# Mutating a nanobody against a Fusobacterium thioredoxin family protein

The target, a thioredoxin family protein from Fusobacterium: MRGLEEIYLKGFGYDKYLGIASQDELEKLEELYKNIVISDEFVNKIKTINKKVSVLISVETWCPFARVFLTTLRKVNEINHIFDLSLITYGRGVSELAGYVKINEDDFVVPTAVFLDNNFSKLRVFNGFPEKYHKEDTLDTIDATRNYLKGKSVNDILEDILKIF

The starting binder, a nanobody: QVQLVESGGGLVQPGGSLRLSCAASGRIARIFSRLIMAWFRQAPGQGLEAVATISTDGSNTYYADSVKGRFTISRDNSKNTLYLQMNSLRAEDTAVYYCAAKREDQKLFHYWGQGTLVTVSS

Co-folded model of the target and the binder:
Amino acid sequence: MRGLEEIYLKGFGYDKYLGIASQDELEKLEELYKNIVISDEFVNKIKTINKKVSVLISVETWCPFARVFLTTLRKVNEINHIFDLSLITYGRGVSELAGYVKINEDDFVVPTAVFLDNNFSKLRVFNGFPEKYHKEDTLDTIDATRNYLKGKSVNDILEDILKIF
Amino acid sequence: QVQLVESGGGLVQPGGSLRLSCAASGRIARIFSRLIMAWFRQAPGQGLEAVATISTDGSNTYYADSVKGRFTISRDNSKNTLYLQMNSLRAEDTAVYYCAAKREDQKLFHYWGQGTLVTVSS
């Protein structure tokens, strides 16, 4: 048994995976949860989605970008449980997932998420942070990073990942 | 998994000096010379503050106003190491100092160390 389906089925659910997080990491996740505010526009959009998508995520709780992403998915699922999550480590991501997402192993980062349809075919890849941030532009890099890590860029994440609907 | 590791923090008196190092390992070491590097800090109860940044070849640097003239950022690409020389330290420099990196073609500092504590106190 090979492919994205096998990797997905052998990952961990959200709660079980966070069982290995340190107390400090759990506190940082909870602070993000309190600070992240999904816009009314996206709340309304999420409520109208009538299908589920499987999400395979290479992720580590020590990574601040991973914490933002995981917390965003938690908040989405609390509005409407549209994402079924399977979590794997950075190491399994490099060894098992990088080839399927066409990312060089030296460039592989967490979080990397693969959104899968009912046939476990790839719908979309989220590579570290939203696609709009994958190019340098005139925006202040320091402020953008700070705002992202505080969870203030949640709607950019949603704009990216909800394109699958 | 953490491939940026800070060292050199500690307790120092006002007016003293410290030198921080950040060693890259693994995959980050292999691409070190292509990374823009930075030092960030976070004091207790405060937000994250950018301290200094340095271009891939070291030719361009930026400093926060609060540290200009006192701190010097540098890098040694042959050793995959970033440095912060901190002189004339003040109590307000007390913070956890983080090493961070980004690729030139990406907007966000994605790679982070876990930090090293600097305490400036009598």
């Amino acid at each position: 048994m090979r492919g994205l389906e096998e990797i997905y089925l052998k990952g961990f659910g959200y709660d079980k995976y966070l069982g290995i997080a340190s107390q400090d990491e759990l506190e940082k996740l909870e602070e993000l949860y309190k600070n992240i505010v999904i816009s009314d526009e996206f709340v309304n959009k999420i409520k109208t989605i009538n299908k589920k998508v499987s999400v395979l995520i290479s992720v580590e709780t020590w990574c601040p970008f991973a914490r933002v992403f995981l917390t965003t998915l938690r908040k989405v699922n609390e509005i409407n449980h549209i994402f079924d999550l399977s979590l794997i480590t950075y190491g399994r991501g490099v060894s098992e997932l990088a080839g399927y997402v066409k990312i060089n192993e030296d460039d592989f980062v967490v979080p990397t998420a693969v959104f899968l349809d009912n046939n476990f075919s790839k719908l979309r890849v989220f590579n570290g942070f939203p696609e709009k941030y994958h190019k340098e532009d005139t925006l202040d890099t320091i402020d953008a990073t700070r705002n992202y890590l505080k969870g203030k860029s949640v709607n950019d994440i949603l704009e990216d990942i909800l394109k699958i609907f | 998994q953490v491939q940026l590791v800070e060292s050199g923090g500690g307790l120092v008196q006002p007016g003293g000096s410290l030198r921080l190092s950040c060693a890259a390992s693994g995959r980050i070491a292999r691409i070190f010379s292509r990374l823009i590097m930075a030092w960030f800090r976070q004091a207790p109860g405060q937000g994250l503050e950018a301290v200094a940044t340095i271009s891939t070849d070291g030719s361009n640097t930026y400093y926060a106003d609060s540290v200009k003239g006192r701190f010097t950022i540098s890098r040694d690409n042959s050793k995959n190491t970033l440095y912060l020389q901190m002189n004339s330290l003040r109590a307000e420099d007390t913070a956890v100092y983080y090493c961070a990196a980004k690729r030139e073609d990406q907007k966000l500092f994605h790679y982070w160390g876990q930090g090293t504590l600097v305490t400036v106190s009598s």

The site combined a hydrophobic patch (target F65, V109, F129 and Y133), an acidic stretch (E105, D106 and D107) and a loop leading into the helix that carries T141 through L149. The nanobody's CDR3 loop lay across the patch, while CDR1 faced the acidic stretch.

All structures and outcomes here came from computation rather than experiment. Residues are numbered sequentially along each chain, not by an antibody scheme.

## T to E at position 53

In the starting binder, T53 of CDR2 only grazed target I142. Were the binder to take on glutamate here, the predicted result would be a loss of binding.

The longer side chain settled against I142, as did binder F109. Placing a charge beside a hydrophobic residue may have cost more than the packing returned. The starting design remained the current lead.

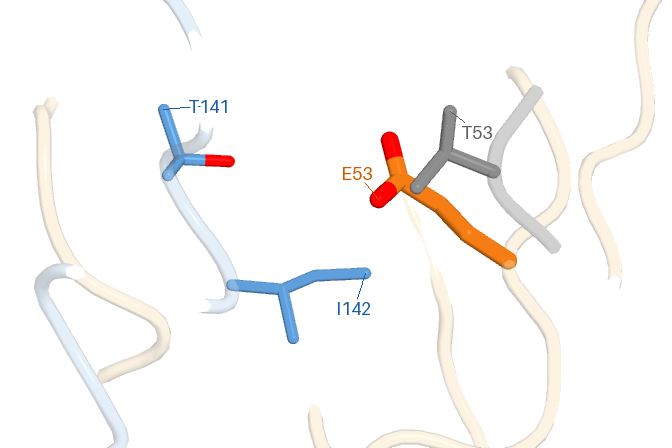
T to E at position 53 near target T141 and I142, with the old side chain gray, the new one orange and the target's residues blue. Dashes in these pictures mark polar contacts in a single prediction; some don't hold up in repeat predictions, and the text doesn't count them.

## I to S at position 28

Binder I28, in CDR1, had no lasting contact with the target. For the serine mutant, predicted binding improved, and it became the current lead.

S28 made no steady contact either, but neighboring R27 traded its packing against target V94 for a salt bridge with target D106. A small polar residue may have let the loop settle differently.

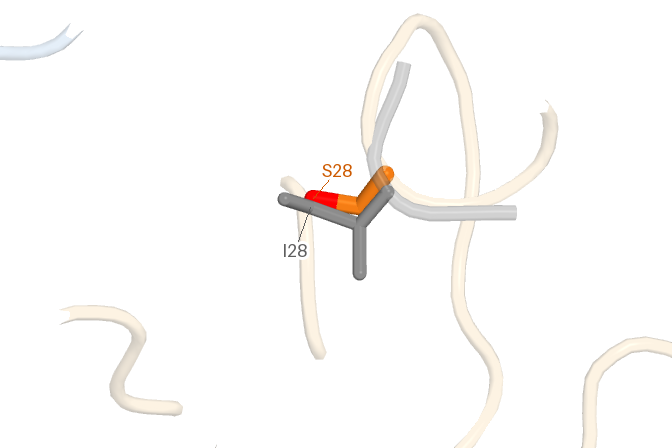
I to S at position 28, with no target residue near enough to draw.

## R to Y at position 30, H to N at 110, Y to N at 111

Binder R30 formed a salt bridge with target D106. In CDR3, H110 nestled against target F65, V109, G128 and F129 and hydrogen-bonded to the V110 backbone, while binder Y111 leaned on V109. Together, these mutations made a much looser binder in the prediction, and were dropped.

Y30 lost the salt bridge, N110 kept only F65 and F129, and N111 lost its contact. Asparagine was probably too small and polar to replace either ring, though the blame could not be divided.

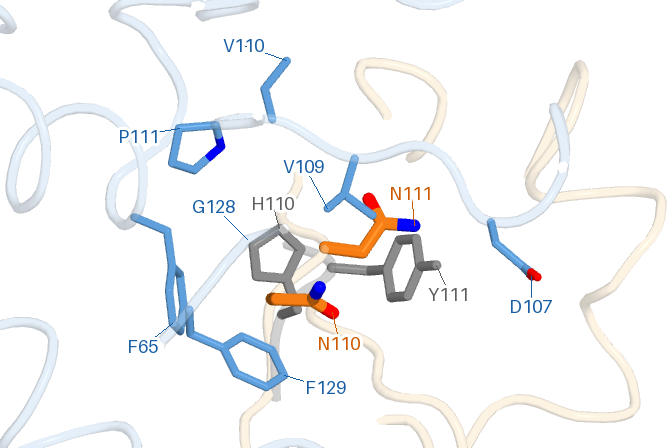
H to N at position 110 and Y to N at 111, with target F65, V109, V110 and F129.

## R to S at position 30, N to S at 60, K to S at 107

Binder R30 paired with target D106, and N60 in CDR2 had no steady partner. K107 in CDR3 formed salt bridges with target D137 and D140, plus backbone hydrogen bonds to Y133, K135 and T141. The computed verdict on three serines was a gain, and all joined the current lead.

Those salt bridges disappeared, but S107 kept its backbone bonds to target Y133 and K135 and added a side-chain bond to the Y133 backbone. Binder S28 also reached the target D106 backbone. The exposed charge pairs may have been worth little, although no single mutation could be credited.

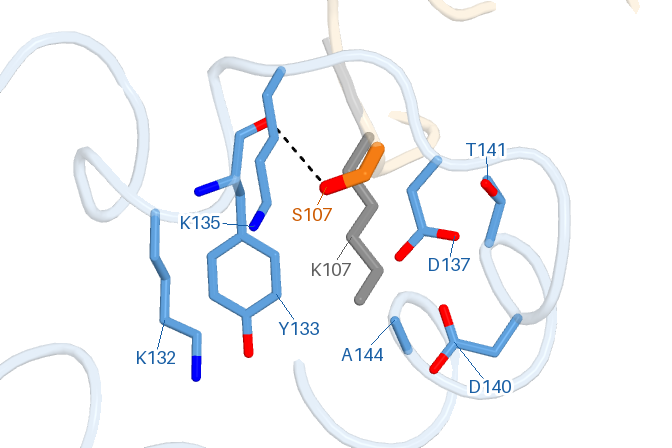
K to S at position 107, with target Y133, K135, D137, D140 and T141.

## H to L at position 110

Binder H110 touched target F65, V109 and F129 and hydrogen-bonded to the V110 backbone. The predicted effect of leucine, judged against the current lead, was a large reduction in binding.

L110 touched the same three residues but could not form the hydrogen bond. This suggested that the pocket needed a polar partner for its backbone as well as hydrophobic filling. Histidine stayed.

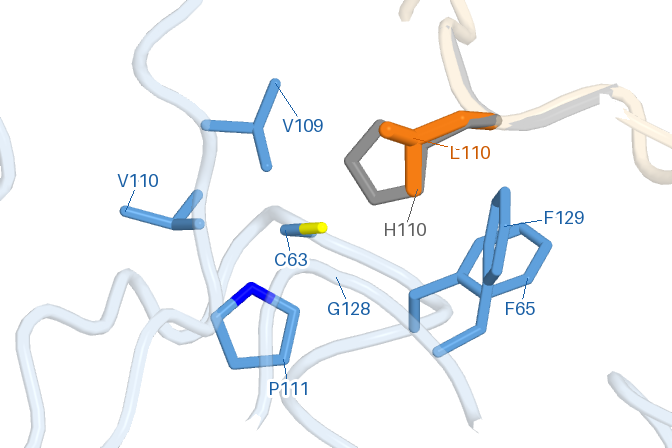
H to L at position 110, among target F65, V109, V110 and F129.

## R to E at position 27

Binder R27, in CDR1, rested on target V94 and formed a salt bridge with E105. Were its charge reversed, the expected result would be about the same binding.

E27 lost both contacts and sat near the like charge of target E105. The contacts did not explain this tolerance, though water may have screened the repulsion. The current lead kept arginine.

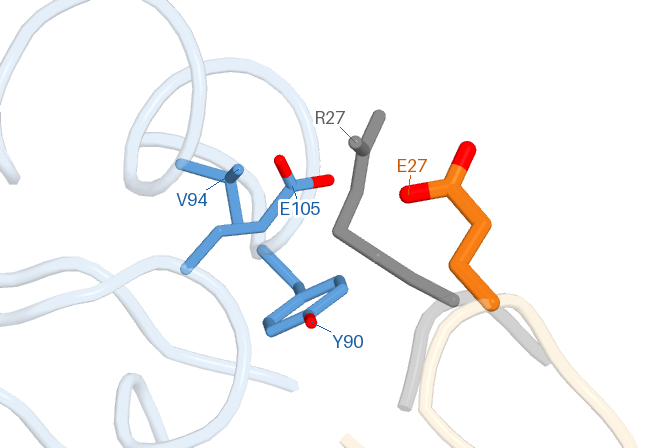
R to E at position 27, beside target Y90, V94 and E105.

## A to L at position 29

Binder A29, also in CDR1, had no stable target contact. For the leucine mutant, modelled binding improved, making it the current lead.

L29 found no steady partner either. Elsewhere, binder Q3 met target W62, binder R27 met target Y90, and binder S28 moved its hydrogen bond from the backbone of target D106 to that of E105. The benefit was probably indirect, through the shape of CDR1.

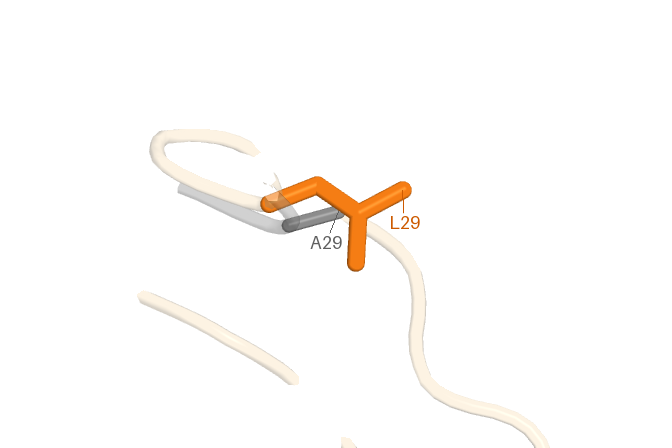
A to L at position 29, with no target residue within drawing range.

## H to P at position 110

Binder H110 still held target F65, V109, F129 and the V110 backbone. Proline was predicted to make a far looser binder than the current lead, and was not kept.

P110 retained only the F129 contact. Proline cannot donate a hydrogen bond and restricts the backbone, and both properties may have hurt.

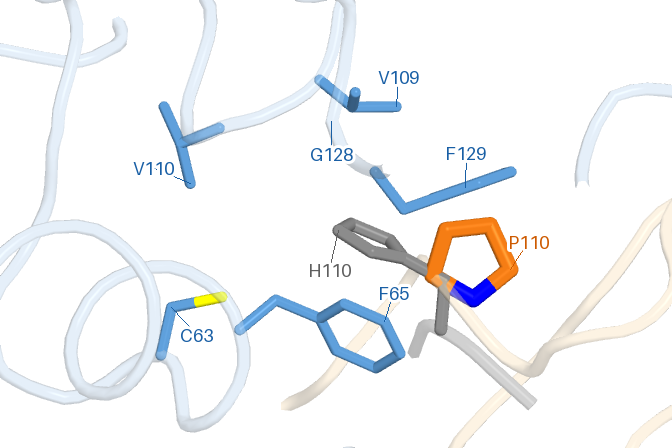
H to P at position 110, with target F65, V109, V110 and F129.

## R to G at position 103

Binder R103, in CDR3, formed a salt bridge with target D107 and hydrogen-bonded to the D106 backbone. The computed verdict on glycine was a loss, so arginine stayed.

Both interactions vanished, and binder I31 and R34 also let go of target D106. The arginine may have helped hold CDR1 against the acidic stretch, and glycine may also have loosened CDR3.

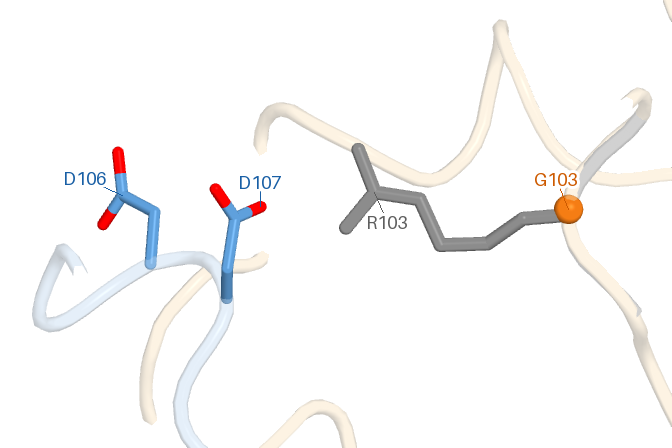
R to G at position 103, facing target D106 and D107.

## D to Y at position 105

Binder D105, in CDR3, paired its backbone with those of target K135 and E136. The predicted effect of tyrosine was roughly neutral, leaving the current lead in place.

Y105 kept the E136 bond and lost the one to K135. Its ring gained no contact, suggesting that this position worked through its main chain.

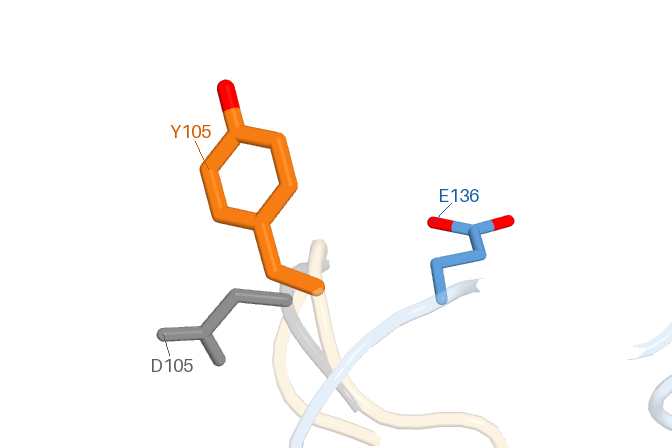
D to Y at position 105, beside target E136.

## S to T at position 28

By now, binder S28 touched target D106 and hydrogen-bonded to both its side chain and the E105 backbone. Were the binder to take on threonine, predicted binding would fall.

T28 held none of these contacts, and binder Q1 lost interactions with target Y90, V109 and V110. Threonine, like the original isoleucine, branches next to the backbone, which may have suited this loop poorly. Serine was retained.

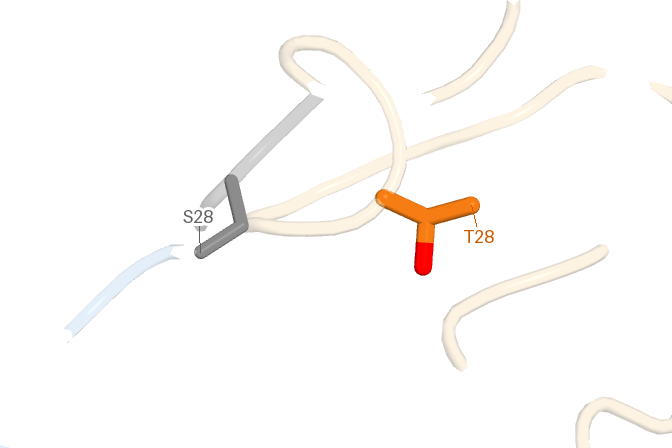
S to T at position 28, with the old binder overlaid on the new pose and no target residue close enough to draw.

## D to R at position 105

Binder D105 contacted target K135 and E136 only through its backbone. For the arginine mutant, predicted binding persisted essentially unchanged, and the current lead stood.

R105 kept both bonds and formed no salt bridge with E136, again suggesting that the side chain mattered little.

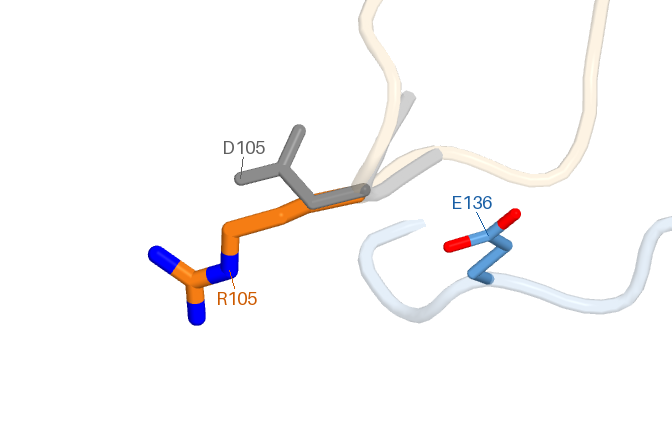
D to R at position 105, next to target E136.

## D to G at position 105, S to K at 107, H to Q at 110

Binder D105 bonded to the backbone of target K135 and E136, S107 to that of target Y133, and H110 to that of target V110. The three mutations were predicted to make a looser binder, and were set aside.

G105 lost the K135 bond, while K107 added contacts with target T138, T141 and A144. Q110 lost V109 but preserved the V110 hydrogen bond. That bond might explain why the drop was milder than with the earlier H110 replacements, though the companion mutations clouded the comparison.

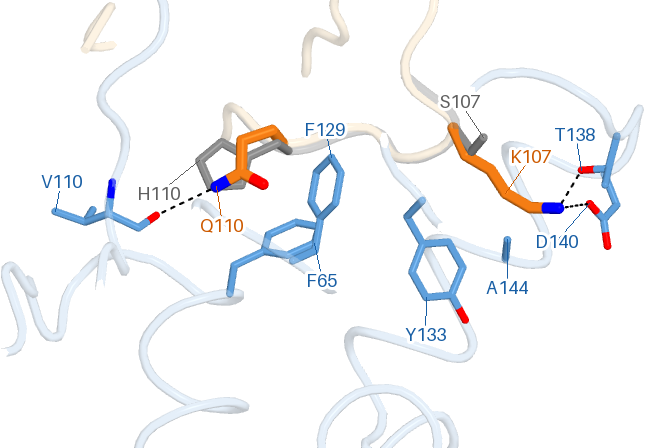
S to K at position 107 and H to Q at 110, with target F65, V110, F129, Y133, T138 and A144.

## F to H at position 109, H to L at 110, Y to I at 111

Binder F109 lay against target T141 and T145, H110 occupied the pocket by target V110, and Y111 covered target V109. The computed verdict on replacing all three was a large loss, and the current lead was unchanged.

The mutant could not be placed reliably on the target, so its contacts were unknown. Leucine at 110 had already been costly alone, leaving the other two mutations' roles unresolved.

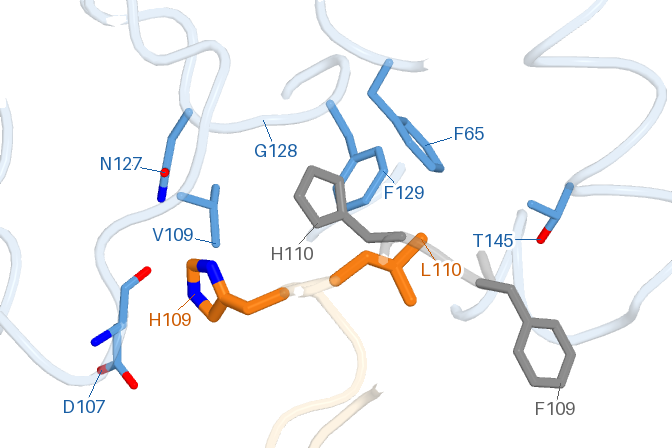
F to H at position 109 and H to L at 110, with target F65, V109, F129 and T145.

## K to S at position 102, S to E at 107, H to M at 110

In CDR3, K102 rested on target T141, while binder S107 and H110 bonded to the target backbone at Y133 and V110, respectively. The predicted effect of these mutations was a large reduction in binding, and none was kept.

S102 and E107 only brushed the target, and the Y133 bond was gone. M110 filled the hydrophobic pocket without bonding to V110, echoing leucine. Losing both backbone anchors plausibly contributed.

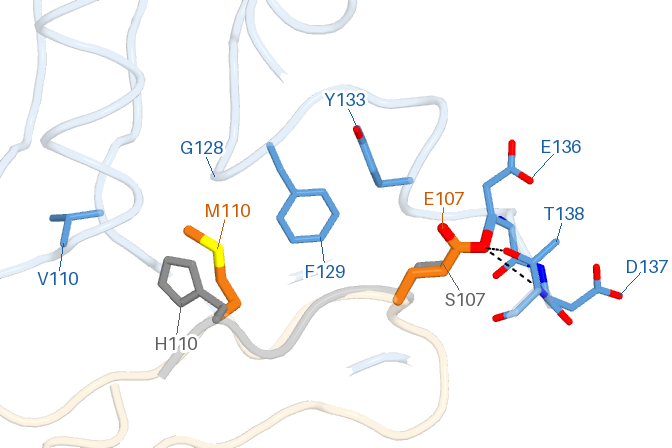
S to E at position 107 and H to M at 110, with target V110, F129, Y133, E136 and D137.

## The final design and what the target wants

The best design was the mutant that added A to L at position 29: QVQLVESGGGLVQPGGSLRLSCAASGRSLSIFSRLIMAWFRQAPGQGLEAVATISTDGSSTYYADSVKGRFTISRDNSKNTLYLQMNSLRAEDTAVYYCAAKREDQSLFHYWGQGTLVTVSS

It also carried serines in place of I28, R30, N60 and K107. Its predicted binding was far better than the starting design's, with a confidently modelled interface.

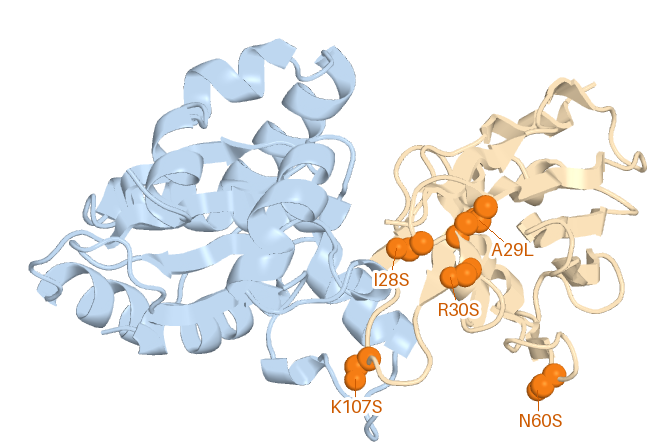
The final complex, with the target pale blue, the binder pale orange and the side chains that differ from the start as orange spheres.

The predictions favored an interface built around CDR3, especially a histidine at binder position 110 that both packed among target F65, V109 and F129 and bonded to the V110 backbone. Every mutant that replaced it fared worse, including leucine and proline alone. Binder L108, F109, Y111 and W112 supplied bulky hydrophobic packing, though none was tested individually.

Along the target's loop, the models favored backbone pairing: position 105 accepted very different side chains, and serine sufficed at 107. At the acidic stretch, they favored arginine at binder 103, serine at 28 and leucine at 29, while the charge at 27 mattered little. They argued against glutamate at 53 beside target I142, branching next to the backbone at 28, and above all giving up the hydrogen bond at 110.